The target is a Myb/SANT-like domain-containing protein from Dendrobium: MRKQRECGPPTTWDIDSTLLYCDICIGEIELGNRPNTHFNKEGWTNLMNKFNSRTEKSYDRTQLKNKWDQLKKDWKLWKDLLRG

The starting binder is an antibody Fv: VH: QVQLTESGPGLVAPSQSLSITCTVSGFSLSQKSVHWVRQPPGKGLEWLVVIEGNGDEYYNSALKSRLSISKDNSKSQVFLKMNSLQTDDTAMYYCARGALLSYWGQGTTLTVSS VL: DIELTQSPATLSVTPGDSVSLSCRASQSVIHVLHWYQQKSHESPRLLIKYISRRASGIPSRFSGSGSGTDFTLSINSVETEDFGMYFCQQNRRLPWTFGGGTKLEIK

Here is the predicted structure of the unmutated complex.
Amino acid sequence: MRKQRECGPPTTWDIDSTLLYCDICIGEIELGNRPNTHFNKEGWTNLMNKFNSRTEKSYDRTQLKNKWDQLKKDWKLWKDLLRG
Amino acid sequence: QVQLTESGPGLVAPSQSLSITCTVSGFSLSQKSVHWVRQPPGKGLEWLVVIEGNGDEYYNSALKSRLSISKDNSKSQVFLKMNSLQTDDTAMYYCARGALLSYWGQGTTLTVSS
Amino acid sequence: DIELTQSPATLSVTPGDSVSLSCRASQSVIHVLHWYQQKSHESPRLLIKYISRRASGIPSRFSGSGSGTDFTLSINSVETEDFGMYFCQQNRRLPWTFGGGTKLEIK
Repeated sequence: MRKQRECGPPTTWDIDSTLLYCDICIGEIELGNRPNTHFNKEGWTNLMNKFNSRTEKSYDRTQLKNKWDQLKKDWKLWKDLLRG
Repeated sequence: QVQLTESGPGLVAPSQSLSITCTVSGFSLSQKSVHWVRQPPGKGLEWLVVIEGNGDEYYNSALKSRLSISKDNSKSQVFLKMNSLQTDDTAMYYCARGALLSYWGQGTTLTVSS
Repeated sequence: DIELTQSPATLSVTPGDSVSLSCRASQSVIHVLHWYQQKSHESPRLLIKYISRRASGIPSRFSGSGSGTDFTLSINSVETEDFGMYFCQQNRRLPWTFGGGTKLEIK
């Protein structure tokens, strides 16, 4: 069923928060908290704790996961562009 | 509105321990990170340690054996303790907030001298 | 540890000159390289974040560039208020580190 039209406006990510989130994500990947194509439980816990601690924001896991999915698409596009 | 203020003993003898306090306002320590950074006279900046909103601590490995960080969220205070002080620990000690160190206190001077 | 080497140690200039300050990392910091300004007797102030993004309130005469391990802070037409210390900083890998600084002083 369609939810109420539109729930509230979508979460708006400013550029600084986006860049910081990218850094935190890369750090968790390097720590081994994305063993396959998805962050494990420790990874999501760390992402949420670090992001909310280090920014002016307080986002829940769903907001962070949605942004991660968006970033994966953008990163893949950049990689494809650079290969030519 | 965000403000950080350091306070400490000023002068301490070698081999003693130090405790410095960062008192914050304009944000919640249970939700935001605070860092300690020091600067010896006439020299550069050295990052020491961070405590995250959830209490996780990350230390500069070169100093980890002598440092500890803690906080009291209800008093809006962050504490830095340093053991086995030496004269080269003489520095300005700053607390700062956020991943980009966007807010800094005014600093408190520690002199380690006999 | 990622070591940041800044050069030169001192730049002596006249107001109106344009200058470039170098920061070199011992290993890649990707985009996680920031610049701070510290005037005499003041706390450091965030100047440039993520290589090239000016912090709030920073004049457009300040710009940053570089990638990977080689970074530059440029000041176009130095003003008297710009004299002081400039530090680069990385927080890509613990421990987070600062460069040794470049002093910008009046000639």

Binder residues carry HC (heavy chain) or LC (light chain) and are numbered sequentially along each chain. The site has two parts. The light chain meets a helical target face where I15, L19 and L20 lie among the acidic D16, D23 and E30. The heavy chain mainly meets target N49 to R54, at the end of a helix, and the loop from T55 to S58.

All structures and outcomes here come from computational predictions of the interface, and none is measured. Each candidate is compared with its parent, the best design so far.

## Candidate 1

Is HC G53->V likely to make the binder stickier? No, predicted binding is about unchanged, and the parent stays. In CDR-H2, glycine's backbone hydrogen-bonds to target S53. Valine makes no lasting contact, and the pose shifts. HC K32 and HC S33 lose hydrogen bonds while LC Y50 and LC R92 gain contacts, which may even things out.

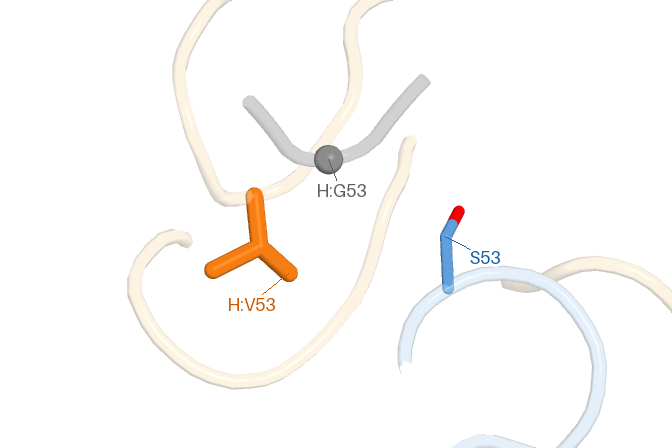
HC G53->V beside target S53, with the old side chain gray, the new one orange and the target's residues blue. In every panel, a dashed line is a polar contact in that particular model; the text follows the consensus of the predictions, so the two can differ.

## Candidate 2

LC Y50->R: keep or toss? Toss; predicted binding worsens. This CDR-L2 tyrosine rests against target L19, and the arginine variant cannot be placed reliably. Despite the acids nearby, a ring may suit this leucine better than a flexible, charged chain.

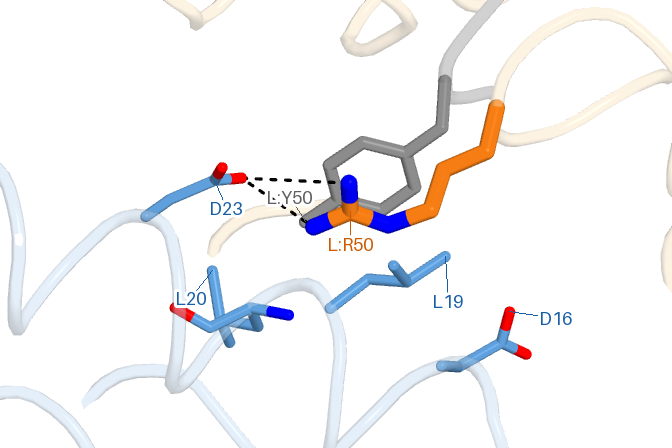
LC Y50->R with target D16, L19, L20 and D23.

## Candidate 3

Does HC S33->E gain or lose affinity? It likely loses a great deal. This CDR-H1 serine sits against target S53, hydrogen-bonding through both backbone and side chain. Glutamate yields no dependable pose, perhaps because it is too large for so close a fit.

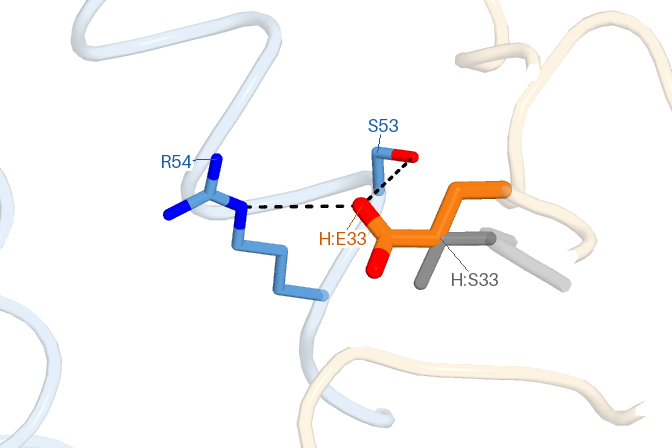
HC S33->E with target S53 and R54.

## Candidate 4

Is HC R97->L likely to make the binder stickier? No, likely less sticky. The CDR-H3 arginine forms a salt bridge with target E56. The variant's placement is uncertain, but leucine has no charge to offer that acid, a plausible reason for the loss.

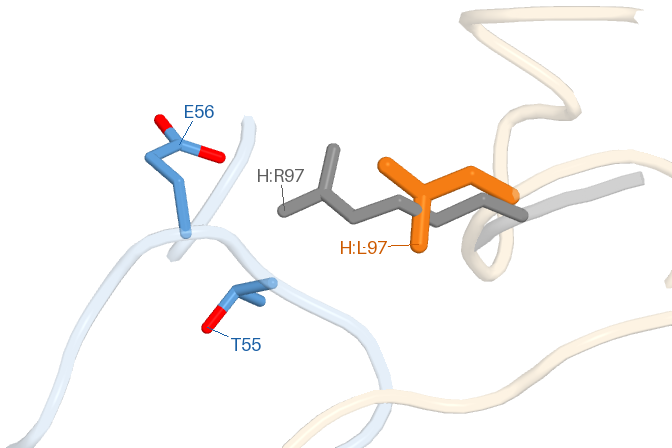
HC R97->L with target T55 and E56.

## Candidate 5

HC K32->N: keep or toss? Toss; binding is expected to weaken. From CDR-H1, lysine hydrogen-bonds to the backbone of target N52, T55 and K57, where the helix becomes a loop. Helix ends expose carbonyls that welcome a positive charge. Asparagine gives no clear binding arrangement, possibly because it is shorter and neutral.

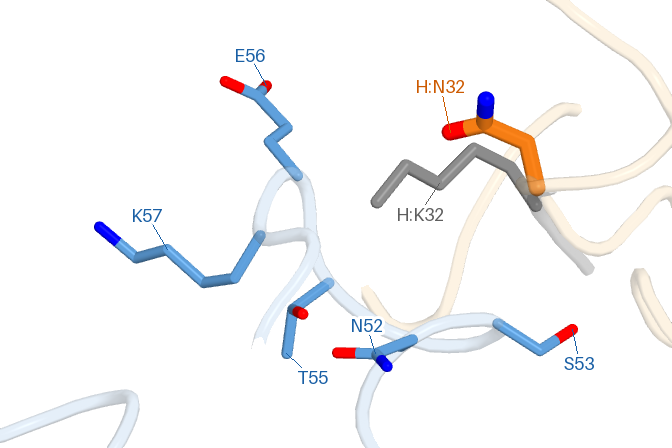
HC K32->N with target N52, T55 and K57.

## Candidate 6

Does LC H31->Y gain or lose affinity? It likely gains, and becomes the parent. The CDR-L1 histidine touches target L19 and D23 and hydrogen-bonds to the latter. Tyrosine bonds to the backbone of both, stays against L19 and reaches target L81, which LC I30 now also touches. Its longer, hydroxyl-tipped side chain seems to span this surface better.

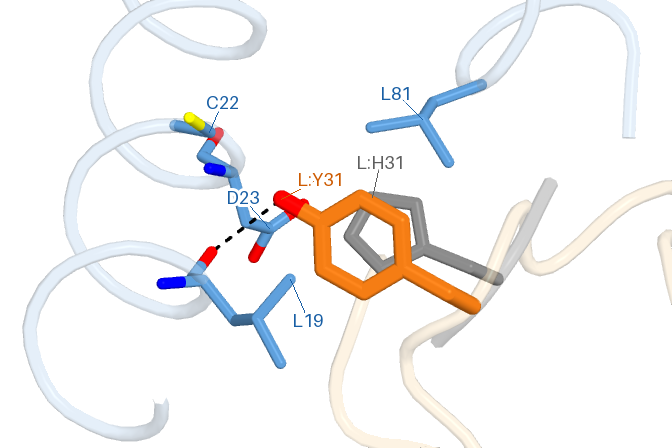
LC H31->Y with target L19, C22, D23 and L81.

## Candidate 7

Is LC Y31->I likely to make the binder stickier? No, likely less sticky. Isoleucine still meets target L19, but the backbone hydrogen bonds vanish, and neither it nor LC I30 reaches target L81. A nonpolar contact alone appears insufficient.

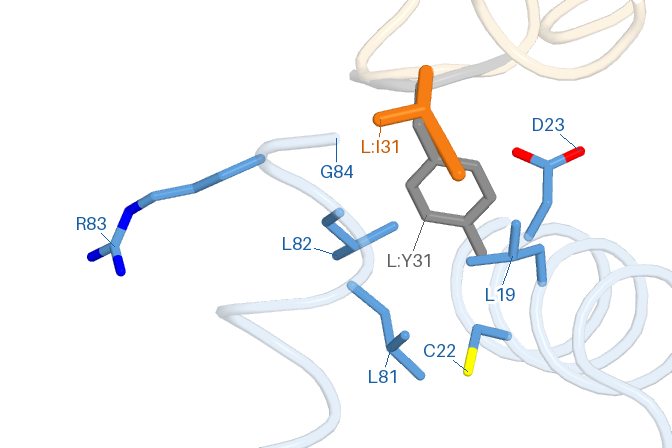
LC Y31->I with target L19, D23 and L81.

## Candidate 8

LC Y31->R: keep or toss? Toss; predicted binding falls sharply. Arginine is long and donates hydrogen bonds, yet no trustworthy pose emerges. Tyrosine's fit against target L19, D23 and L81 may depend on a rigid ring holding its donor in place.

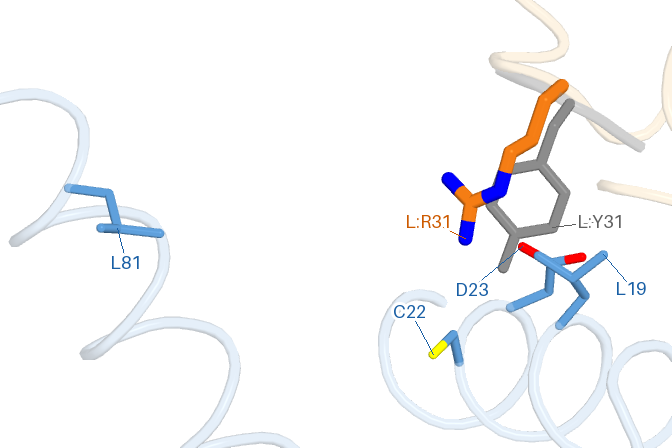
LC Y31->R with target L19, C22, D23 and L81.

## Candidate 9

Does HC N54->L / LC Y31->H gain or lose affinity? It likely loses heavily. The pair replaces the CDR-H2 asparagine lying against target N49 and undoes the tyrosine that bonds to the target backbone. The reversion probably contributes, but the complex is too uncertain to read, and leucine's share is unknown.

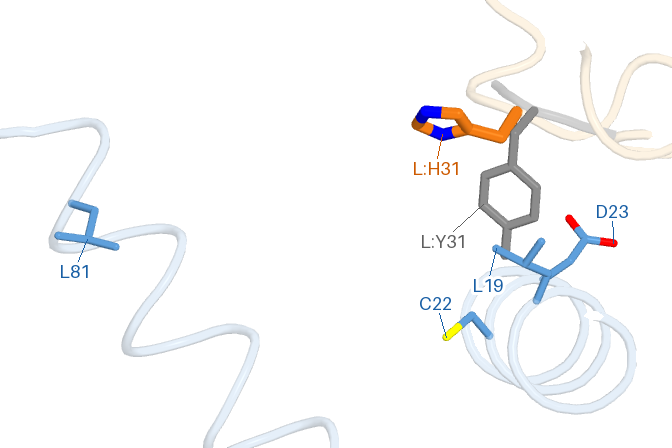
LC Y31->H with target L19, C22, D23 and L81.

## Candidate 10

Is HC Y58->Q / LC R53->Y likely to make the binder stickier? No, likely unchanged, so the parent stays. HC position 58, in CDR-H2, only grazes the target with either residue. In CDR-L2, tyrosine keeps arginine's contact with target I15 and trades the salt bridge to target D16 for contact with L19. HC E52 also sits less snugly against target S53. The gains and losses may cancel.

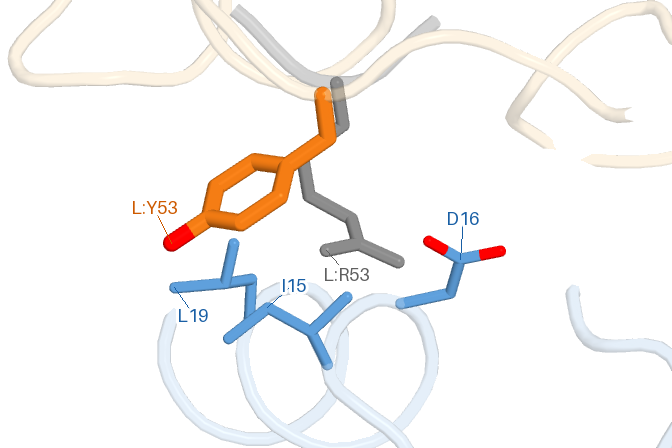
LC R53->Y with target I15, D16 and L19.

## Candidate 11

LC Y31->T: keep or toss? Toss; modelled binding is much weaker. Threonine holds none of tyrosine's contacts with target L19, D23 and L81, and LC I30 also loses L81. It has a hydroxyl, but is probably too short to deliver it.

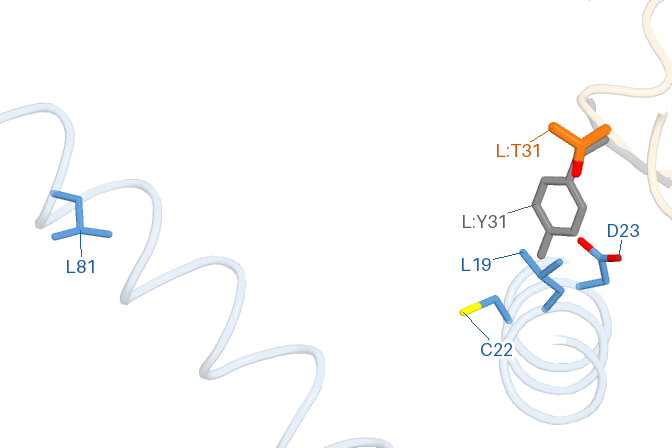
LC Y31->T with target L19, C22, D23 and L81.

## Candidate 12

Does HC N54->H gain or lose affinity? It likely gains, and is carried forward. Histidine keeps asparagine's contact with target N49 and adds a hydrogen bond to that residue's backbone. The new bond plausibly outweighs LC I30 slipping away from target L81.

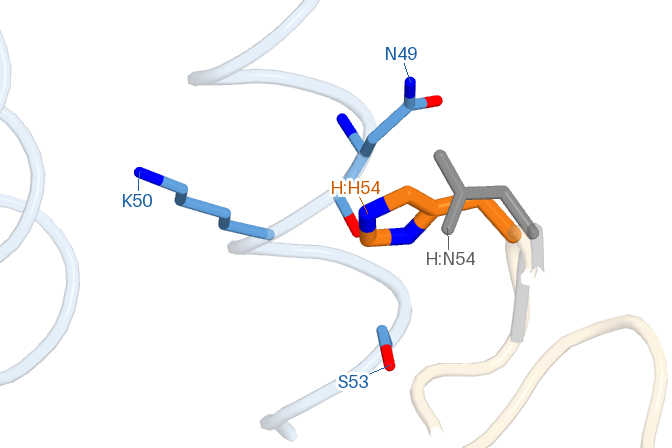
HC N54->H with target N49, K50 and S53.

## Candidate 13

Is HC H54->D / LC W96->Y likely to make the binder stickier? No, likely less sticky. Aspartate still touches and hydrogen-bonds to target N49, but no longer to its backbone. In CDR-L3, either aromatic residue merely brushes target R54. The lost backbone bond is a suspect, though this pair alone cannot assign blame.

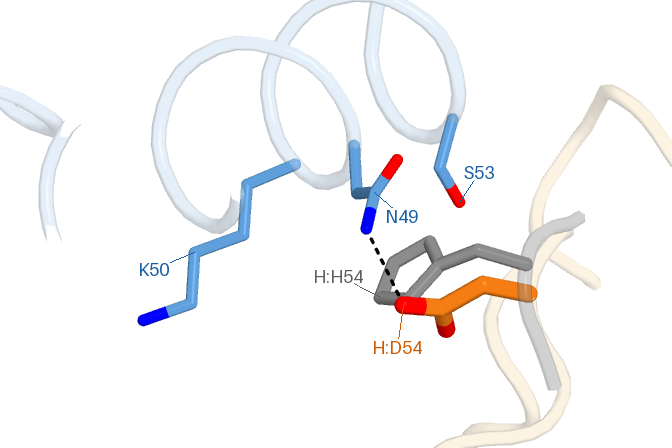
HC H54->D with target N49, K50 and S53.

## Candidate 14

LC Y50->R on the current parent: keep or toss? Toss; predicted binding worsens again. Tyrosine now lies across target D16, L19 and L20. Arginine keeps the leucines, leaves D16 and forms a salt bridge with target D23. Meanwhile LC Y31 loses its hydrogen bond to that aspartate's backbone, and LC V32 loses touch with it. The bridge seems to cost more than it brings.

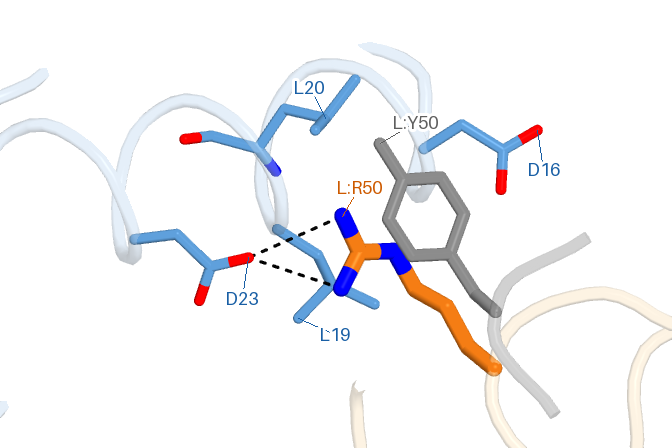
LC Y50->R with target D16, L19, L20 and D23.

## Candidate 15

Does LC Y50->E / LC R92->Q gain or lose affinity? A large loss is predicted, with no convincing pose. Glutamate puts a negative charge where the ring met target D16, L19 and L20. Glutamine removes the CDR-L3 charge that paired with target D23 and E30. Either could hurt on this acidic face.

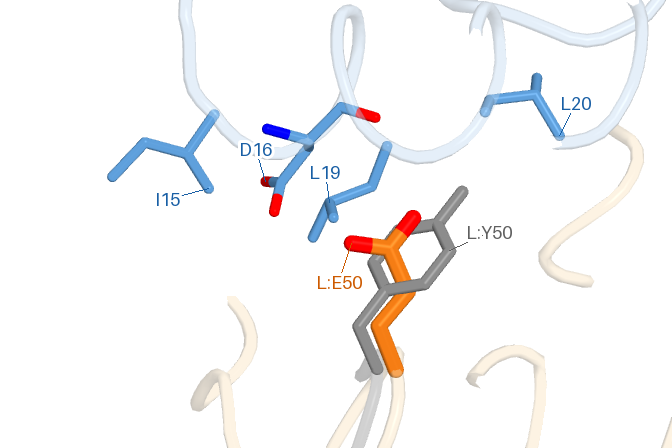
LC Y50->E, laid onto the parent's pose, with target I15, D16, L19 and L20.

## Candidate 16

Is HC E52->Y / LC Y50->F likely to make the binder stickier? No, likely far less sticky. The CDR-H2 glutamate hydrogen-bonds to target S53 and forms a salt bridge with target R54, whereas tyrosine only leans on S53. The pose shifts, and HC K32 loses its bonds to the target backbone as it and HC S33 pick up target E56. Phenylalanine retains the contacts of LC Y50, which casts suspicion on the heavy-chain mutation without isolating it.

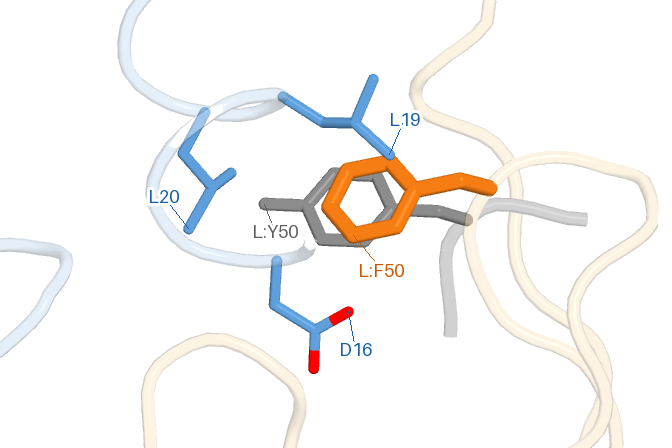
LC Y50->F with target D16, L19 and L20.

## Candidate 17

HC H54->D alone: keep or toss? Toss; computed binding drops steeply. Aspartate again bonds to target N49 without reproducing histidine's bond to the backbone, suggesting that this bond matters or that a negative charge is unwelcome. The milder loss in candidate 13 hints that LC W96->Y cushions the damage, though the contacts do not show how.

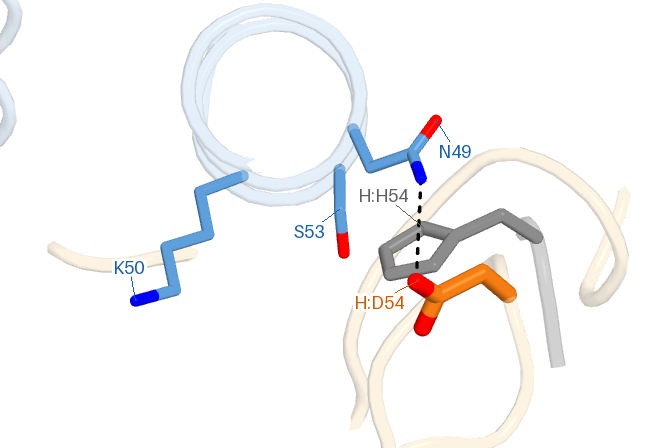
HC H54->D with target N49, K50 and S53.

## Candidate 18

Does LC I30->T / LC Y50->F gain or lose affinity? It likely gains, and both mutations are kept. At LC position 30, in CDR-L1, neither residue consistently touches the target. Phenylalanine covers target D16, L19 and L20 just as tyrosine does, so the hydroxyl appears dispensable. The contacts leave the gain unexplained, and neither mutation can claim it alone.

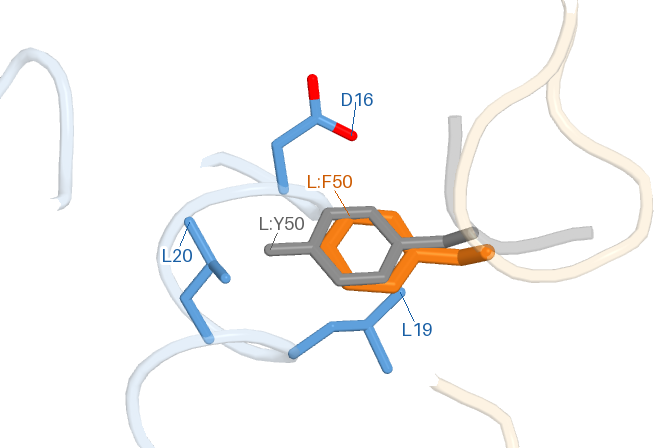
LC Y50->F with target D16, L19 and L20.

## What the target wants

Candidate 18 is the best design, with far better predicted binding than the start. It carries HC N54->H / LC I30->T / LC H31->Y / LC Y50->F.

Its sequence is: VH: QVQLTESGPGLVAPSQSLSITCTVSGFSLSQKSVHWVRQPPGKGLEWLVVIEGHGDEYYNSALKSRLSISKDNSKSQVFLKMNSLQTDDTAMYYCARGALLSYWGQGTTLTVSS VL: DIELTQSPATLSVTPGDSVSLSCRASQSVTYVLHWYQQKSHESPRLLIKFISRRASGIPSRFSGSGSGTDFTLSINSVETEDFGMYFCQQNRRLPWTFGGGTKLEIK

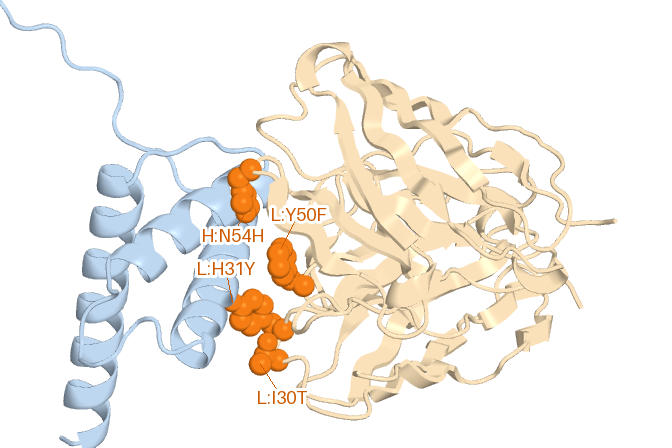
The final complex, with the target pale blue, the binder pale orange and the side chains that differ from the start as orange spheres.

On the light chain, the predictions favor aromatic rings over target L19: tyrosine at LC 31, which also bonds to the target backbone, and phenylalanine or tyrosine at LC 50. The best design pairs that phenylalanine with LC T30. Positive charges surround the rings, with LC K49 and LC R53 meeting target D16, LC R92 meeting target D23 and E30, and LC R93 also reaching E30. Of these, LC R53 appears replaceable by tyrosine, at least alongside HC Y58->Q.

On the heavy chain, they favor polar contacts around the helix end: lysine at HC 32, a small serine at HC 33 and histidine at HC 54, all bonding to the target backbone. HC E52 and HC R97 supply opposite charges for target R54 and E56, while HC A99 nestles against target L20 and R54.

The predictions argue against isoleucine, threonine or arginine at LC 31, a charge at LC 50, acids at HC 33 or HC 54, and removing the charge at HC 32 or HC 97. Replacing HC E52 or LC R92 also looks risky, although each is changed only as part of a pair.